# Substitutions in a nanobody against a bacterial DUF1508 domain-containing protein

The target is a bacterial DUF1508 domain-containing protein: MKYYVNKESDKRGDHEVHKEICFWLPDPNNRIALGECANAHEAVRKAKEYYSTADGCYHCCPEAHTH

The starting nanobody, numbered sequentially along its chain, is: QVQLVESGGGLVQAGGSLRLSCAASGRTFSINTVAWFRRAPGKEREFVAAIEWREGDAYYTDSVKGRFTISRDHAKNTVSLQMNSLRPEDTAVYYCAARWSSLSSGEQRYSWGQGTRVTVSA

Modelled complex:
Amino acid sequence: MKYYVNKESDKRGDHEVHKEICFWLPDPNNRIALGECANAHEAVRKAKEYYSTADGCYHCCPEAHTH
Amino acid sequence: QVQLVESGGGLVQAGGSLRLSCAASGRTFSINTVAWFRRAPGKEREFVAAIEWREGDAYYTDSVKGRFTISRDHAKNTVSLQMNSLRPEDTAVYYCAARWSSLSSGEQRYSWGQGTRVTVSA
């Protein structure tokens, strides 16, 4: 499954991680490709290389969503 | 432009079933993901289920897993929500929504239907 991290932070300062199928996937110019990941936890770990506040999207990555 | 129209809402007793349909028109091949949302009286709109248009990968909110099934039909340009084992807390107006891409700019666009009412009586 391909994952992406949003370049923009939300109101809490979190950069959300999404599956490529997410309804709320950011525009191509506003996302960084994380590549193929086995699960959302791996995707969040990769995303934290870009943003320490990376967190899973509540809807598509609920198992990796903390706030 | 993508236009969406929901149908299939109605009154059903708890434990019963309903099938909602969302008819898409316009540039339907540009659709990326279709989702169902619902709004219960006095509450905010909440996510129910989504399906990726091309490959059919789907995901659900926890409260409907195992009871609701989302599917799509490319020939009819429809997305359906099969709702089984309905409960009174499923009572809401159900909305269909699509994320699609503008061909000229590649920008993501969103379209929403007007909703269809589902009432589940005890």

All structures and binding effects described here are computed, and only experiments could confirm them.

1. Y59I, in CDR2, leaves computed binding about the same. The binder's Tyr59 lies against target Ile21, His59 and Cys60 and hydrogen bonds to the backbone of target Phe23. Isoleucine keeps only the contacts with Ile21 and Cys60, while binder Arg99 comes near the like-charged target Arg31. Nonpolar contact may supply much of what this position contributes. The parent sequence keeps its tyrosine.

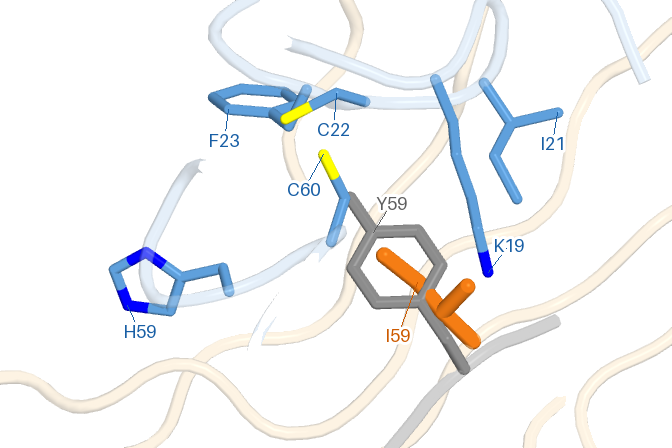
Y59I, with the old side chain in gray, the new one in orange, and target residues including Ile21, Phe23, His59 and Cys60 in blue. The close-ups each come from a single predicted structure, whose polar contacts are dashed; only those that persist from model to model count as bonds in the text.

2. The CDR2 mutant E52D is predicted to bind better. Glutamate and aspartate both rest against target Ile21, so the contacts do not explain the gain. One possibility is that the shorter acid, with one fewer rotatable bond, is easier to accommodate beside a hydrophobic residue. Asp52 enters the parent sequence.

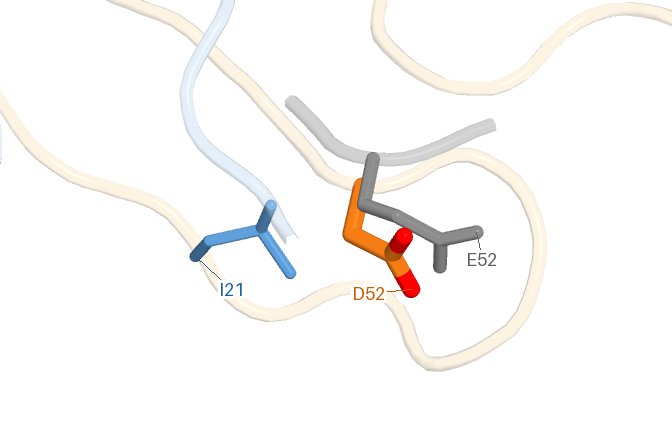
E52D beside target Ile21.

3. With Y59H in CDR2, computed binding goes down. In the parent, Tyr59 touches target Ile21, Cys22, His59 and Cys60 and bonds to the backbone of target Phe23, but the mutant cannot be placed reliably on the target. Since isoleucine is tolerated without that hydrogen bond, histidine's greater polarity is a likelier cause than the missing hydroxyl. Tyr59 stays.

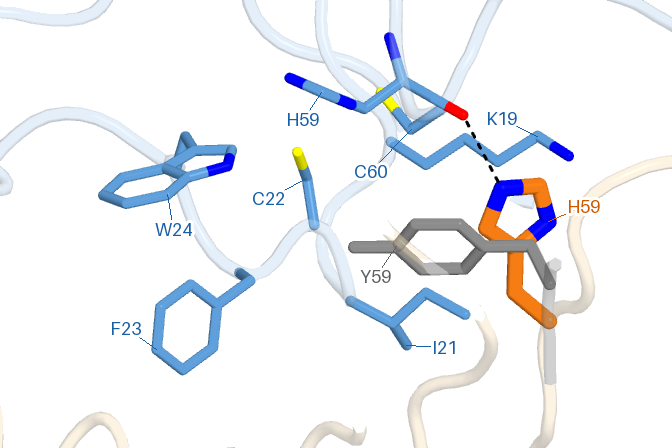
The binder's Y59H among target Ile21, Cys22, Phe23, His59 and Cys60.

4. G106R, in CDR3, makes no appreciable difference to predicted binding. Glycine only grazes target Pro28, and arginine does no more, although binder Tyr59 loses its contact with target Cys22. The long, charged side chain appears to find no useful partner, and it is not carried forward.

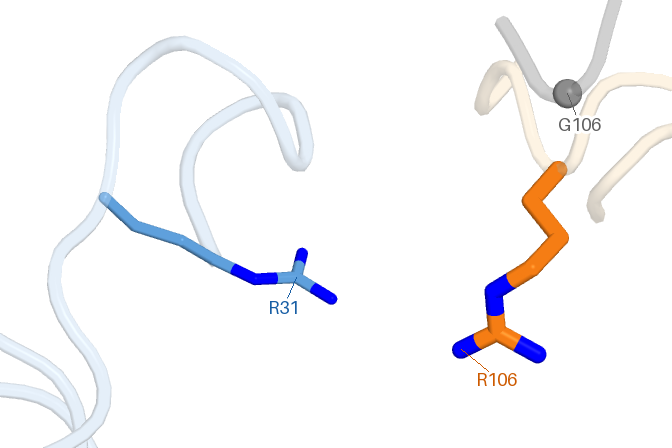
G106R with target Arg31.

5. The CDR3 substitution A98W is computed to be unfavorable. Alanine and tryptophan each make only marginal contact with target Phe23, which leaves the loss unexplained at the interface. The large indole might disturb the base of the binder's own loop. The parent sequence retains Ala98.

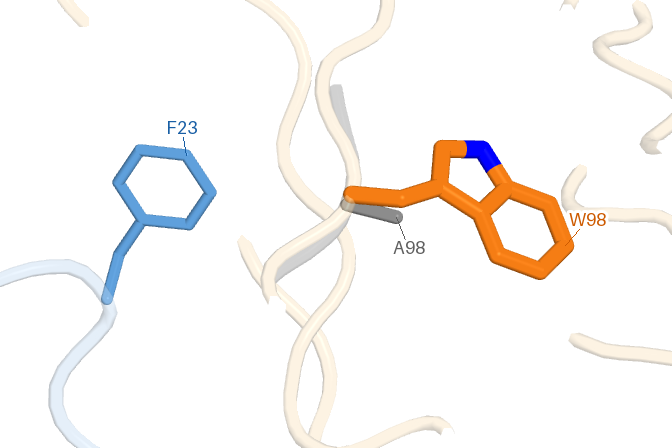
A98W with target Phe23.

6. T33F, in CDR1, is predicted to weaken binding greatly. Thr33 hydrogen bonds to the backbone of target Ile21 and sits against target Phe23, whereas the mutant has no dependable modelled arrangement on the target. Phenylalanine removes the hydroxyl and adds a rigid ring, which may be too large for the space beside these residues. The substitution is dropped.

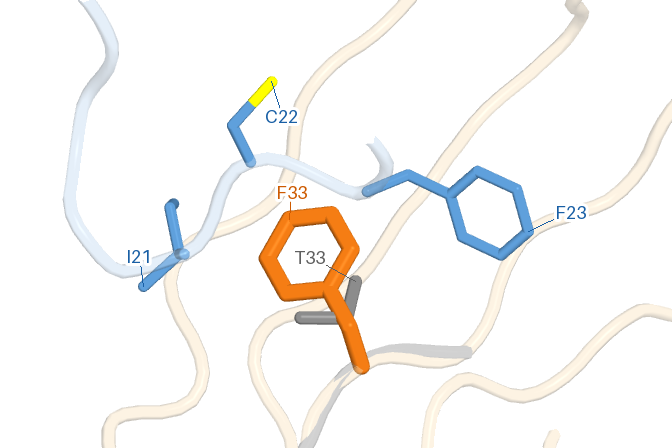
T33F, overlaid on the parent's pose, with target Ile21, Cys22 and Phe23.

7. At the same position, the mutant T33M is predicted to bind worse. Its placement is also uncertain, so there is no telling what replaces threonine's contacts with target Ile21 and Phe23. Methionine is long but flexible, and a smaller penalty than phenylalanine's would fit a cramped site. Thr33 remains in the parent sequence.

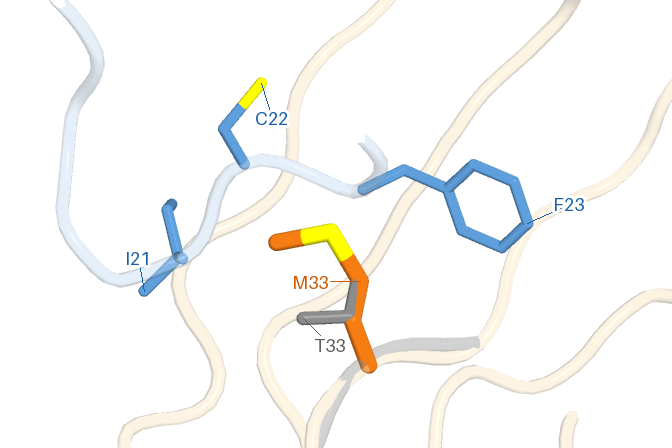
T33M, superimposed on the parent's pose, beside target Ile21, Cys22 and Phe23.

8. Computed binding goes up with Q108N in CDR3. Gln108 hydrogen bonds to the backbone of target Leu25, rests against target Asp27, and bonds to that aspartate through its own backbone. Asparagine keeps both bonds and trades the packing for a further hydrogen bond to Asp27. Binder Glu107 now touches Asp27 too, despite their like charges. The shorter amide seems better positioned for this polar patch, and Asn108 is adopted.

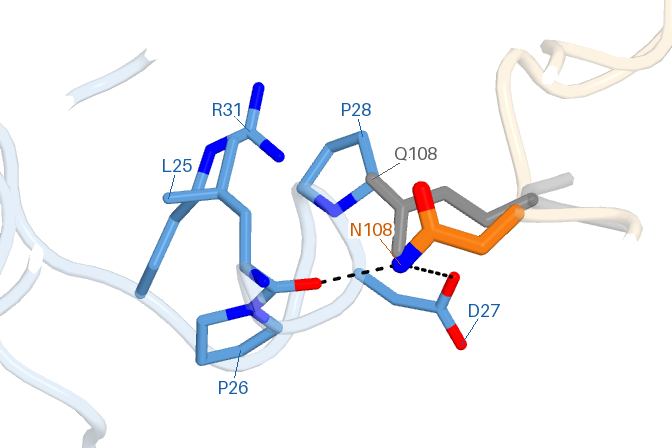
Q108N with target Leu25, Pro26, Asp27, Pro28 and Arg31.

9. A58S, in CDR2, is computed to be roughly neutral. Neither alanine nor serine makes a persistent contact with the target, so the added hydroxyl presumably has nothing to engage across the interface. The parent sequence is unchanged.

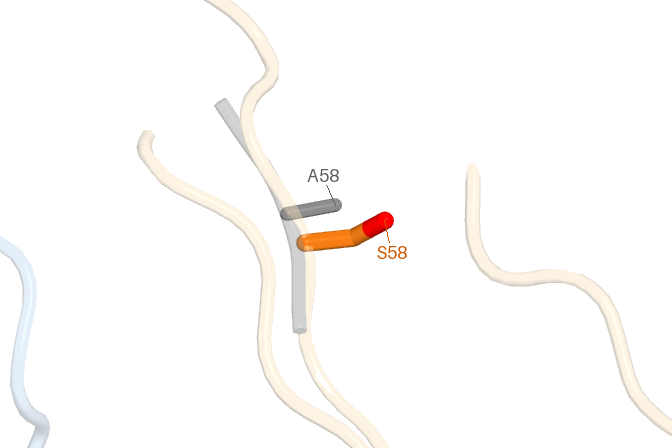
A58S, with no target residue near enough to be drawn.

10. The CDR3 substitution Y110I is predicted to weaken binding. Tyr110 meets target Phe23 in two ways, by packing against it and by hydrogen bonding to its backbone. Isoleucine preserves only the packing, which suggests that the hydroxyl, or the ring that positions it, matters here. Tyr110 is kept.

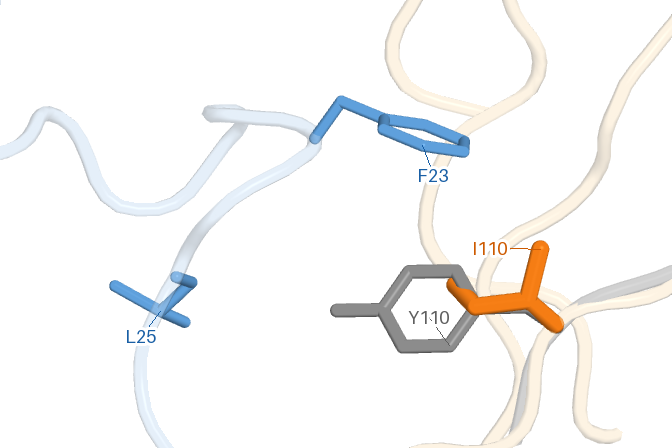
Y110I near target Phe23 and Leu25.

11. With A97I, at the start of CDR3, computed binding goes down sharply. Both side chains touch target Phe23, but in the mutant, binder Tyr110 loses its bond to the Phe23 backbone and binder Tyr59 loses contact with target Cys60. New packing between binder Asn108 and target Asp27 does not compensate. The added bulk probably crowds Phe23 and shifts the surrounding interface. Ala97 stays.

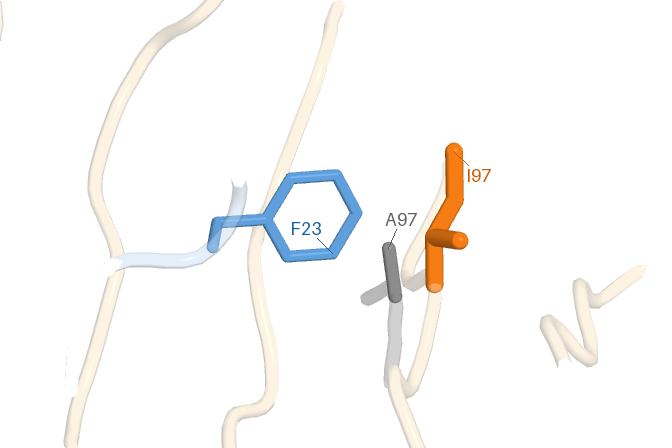
A97I beside target Phe23.

12. Y110V, in CDR3, is computed to be unfavorable. Like isoleucine, valine still touches target Phe23 but cannot make tyrosine's hydrogen bond to its backbone. Together the two mutants suggest that aliphatic contact alone is an inadequate replacement, and the parent sequence again keeps Tyr110.

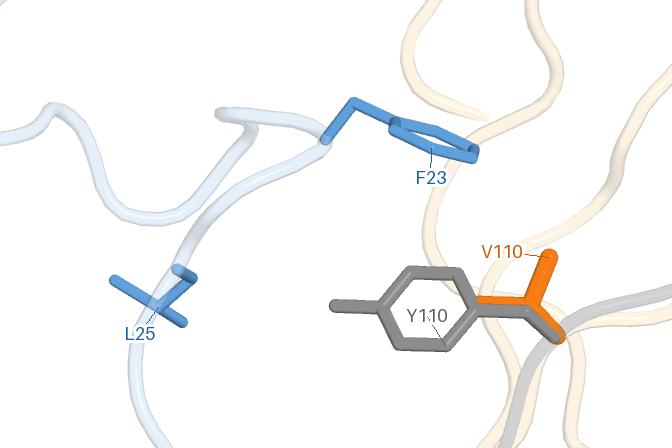
Y110V with target Phe23 and Leu25.

13. The CDR3 mutant R99E is predicted to bind far worse. Arg99 donates hydrogen bonds to the backbone of target Glu20 and Cys22 and lies against target Phe23 and Leu25. No trustworthy pose emerges for the mutant. A carboxylate cannot donate those bonds, and its negative charge is probably unwelcome among backbone carbonyl oxygens. Arg99 is retained.

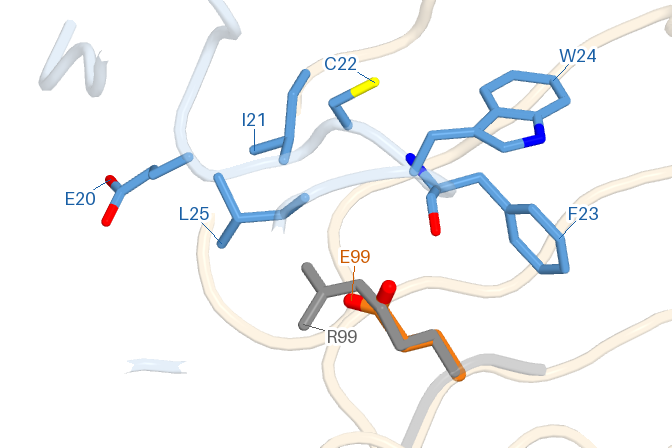
R99E, overlaid on the parent's pose, with target residues Glu20 through Leu25.

14. T33L, in CDR1, sends computed binding down. Leucine touches both Ile21 and Phe23 of the target but lacks threonine's hydrogen bond to the Ile21 backbone. This mutant alone cannot separate the lost bond from the added size, though crowding would also account for phenylalanine and methionine. Leucine is not carried forward.

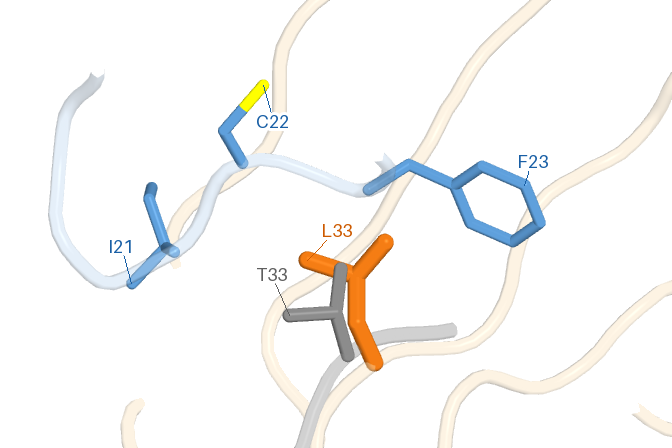
T33L with target Ile21, Cys22 and Phe23.

15. R99M, in CDR3, is predicted to weaken binding. Methionine maintains contact with target Phe23 but gives up arginine's contact with target Leu25 and its bonds to the backbone of target Glu20 and Cys22. At target Asp27, binder Asn108 exchanges a hydrogen bond for packing and binder Glu107 loses its packing. Methionine seems to mimic only arginine's nonpolar stem, and Arg99 stays.

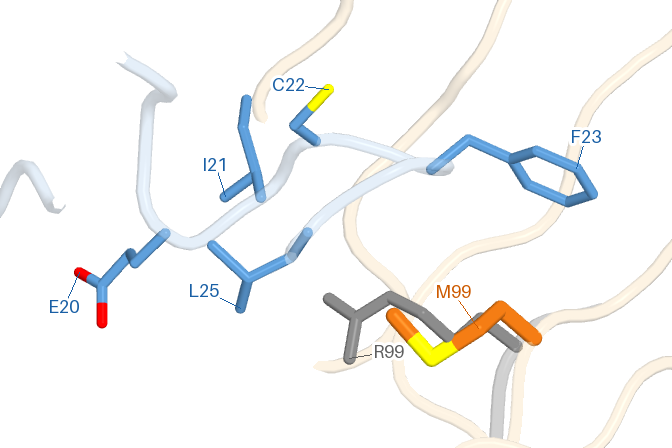
R99M among target Glu20, Ile21, Cys22, Phe23 and Leu25.

16. The CDR1 substitution T33V is computed to be favorable. Valine forfeits threonine's bond to the backbone of target Ile21 and nestles against both Ile21 and Phe23. Binder Tyr59 now bonds to that backbone instead, and binder Asn108 gains packing against target Asp27. Valine has nearly threonine's shape, with a methyl replacing the hydroxyl, so the earlier losses here probably reflect size and shape more than the missing bond. Val33 joins the parent sequence.

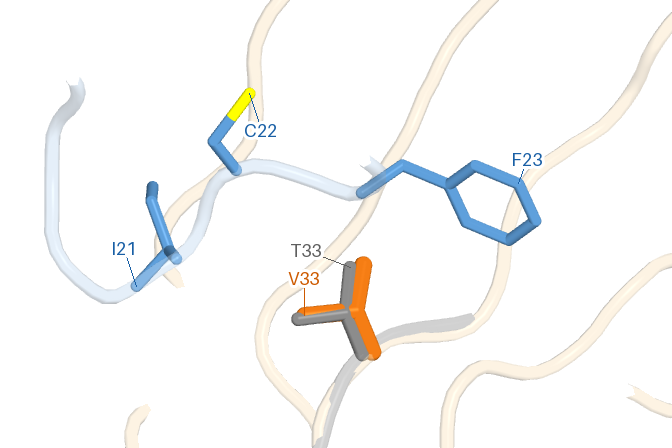
T33V beside target Ile21, Cys22 and Phe23.

17. With V33Y at the same position, the nanobody is predicted to bind much worse. Valine contacts target Ile21 and Phe23, while the tyrosine mutant cannot be positioned with confidence. The result echoes that for phenylalanine and supports the inference that an aromatic ring does not fit, with or without a hydroxyl. Val33 is kept.

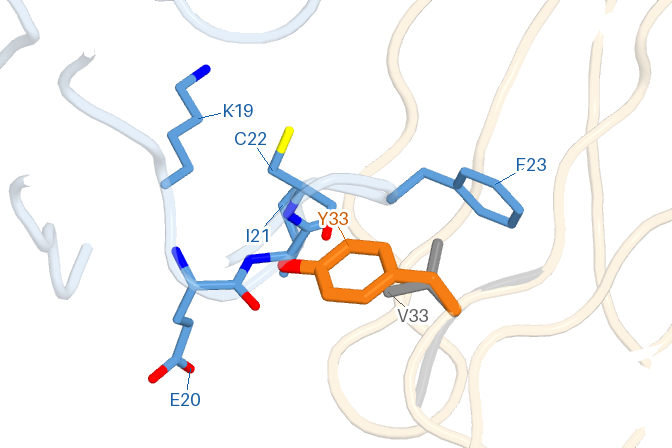
V33Y, superimposed on the parent's pose, with target residues Lys19 through Phe23.

18. Computed binding goes down with R99V in CDR3. In the current parent, Arg99 bonds to the backbone of target Glu20, Cys22 and Phe23 and lies against target Phe23 and Leu25. Valine retains only the packing with Phe23, and binder Asn108 no longer packs against target Asp27. As with methionine, the likely deficit is the guanidinium group, which can serve several carbonyls at once. Arg99 remains.

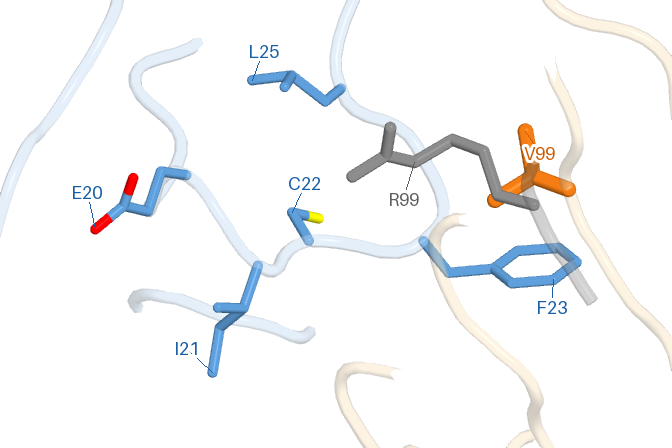
R99V with target Glu20, Ile21, Cys22, Phe23 and Leu25.

19. D57I, in CDR2, is predicted to strengthen binding. Aspartate only brushes target Met1 and Ile21, whereas isoleucine settles against Ile21. The close approach of like charges between binder Glu107 and target Asp27 also disappears. A nonpolar neighbor plausibly suits Ile21 better than a carboxylate does at this position, and Ile57 is adopted.

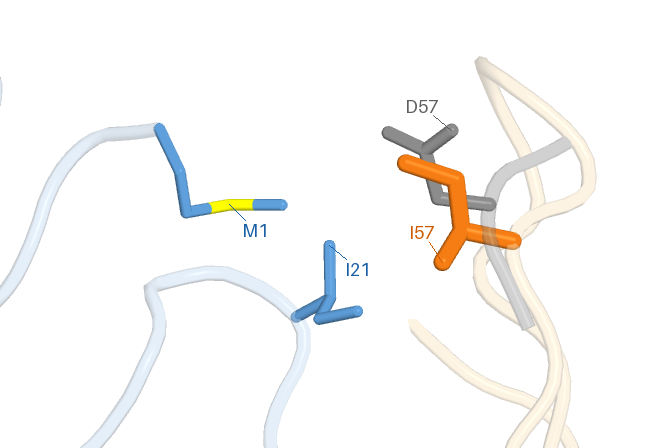
D57I near target Met1 and Ile21.

The best design overall combines T33V, E52D, D57I and Q108N. It is predicted to bind far better than the starting nanobody, and its interface is modelled with confidence.

Its sequence is: QVQLVESGGGLVQAGGSLRLSCAASGRTFSINVVAWFRRAPGKEREFVAAIDWREGIAYYTDSVKGRFTISRDHAKNTVSLQMNSLRPEDTAVYYCAARWSSLSSGENRYSWGQGTRVTVSA

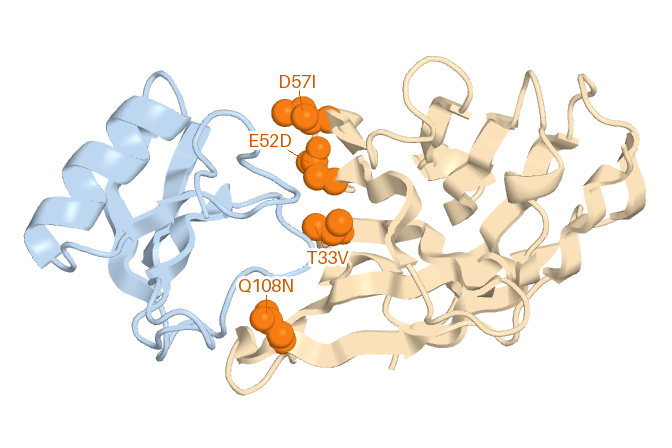
The whole final complex, with the target in pale blue, the binder in pale orange, and side chains that differ from the start as orange spheres.

Against this target, the predictions favor a binder that surrounds the side chains of target Ile21 and Phe23 while hydrogen bonding to the backbone of their loop. Phe23 is enclosed by binder Val33, Ala35, Phe37, Ala97, Arg99 and Tyr110, and space there appears tight. Alanine is preferred to isoleucine at position 97, and position 33 does best with a small, beta-branched side chain, valine ahead of threonine. The binder's framework residues Phe37 and Phe47 also contact target Trp24, although no mutant tests them.

Around target Ile21, the preferred binder residues are a nonpolar isoleucine at 57, the shorter acid at 52, and a side chain with ample hydrophobic surface at 59. For polar recognition, the predictions favor binder Arg99 and Tyr110, which bond to the target backbone, and the short amide of Asn108, which engages target Leu25 and Asp27.

The changes to avoid, on these predictions, are long or aromatic side chains at binder position 33, added bulk at 97 or 98, histidine at 59, acidic or nonpolar replacements for Arg99, and aliphatic replacements for Tyr110. The substitutions tried at 58 and 106, which have little or no contact with the target, offer no computed gain.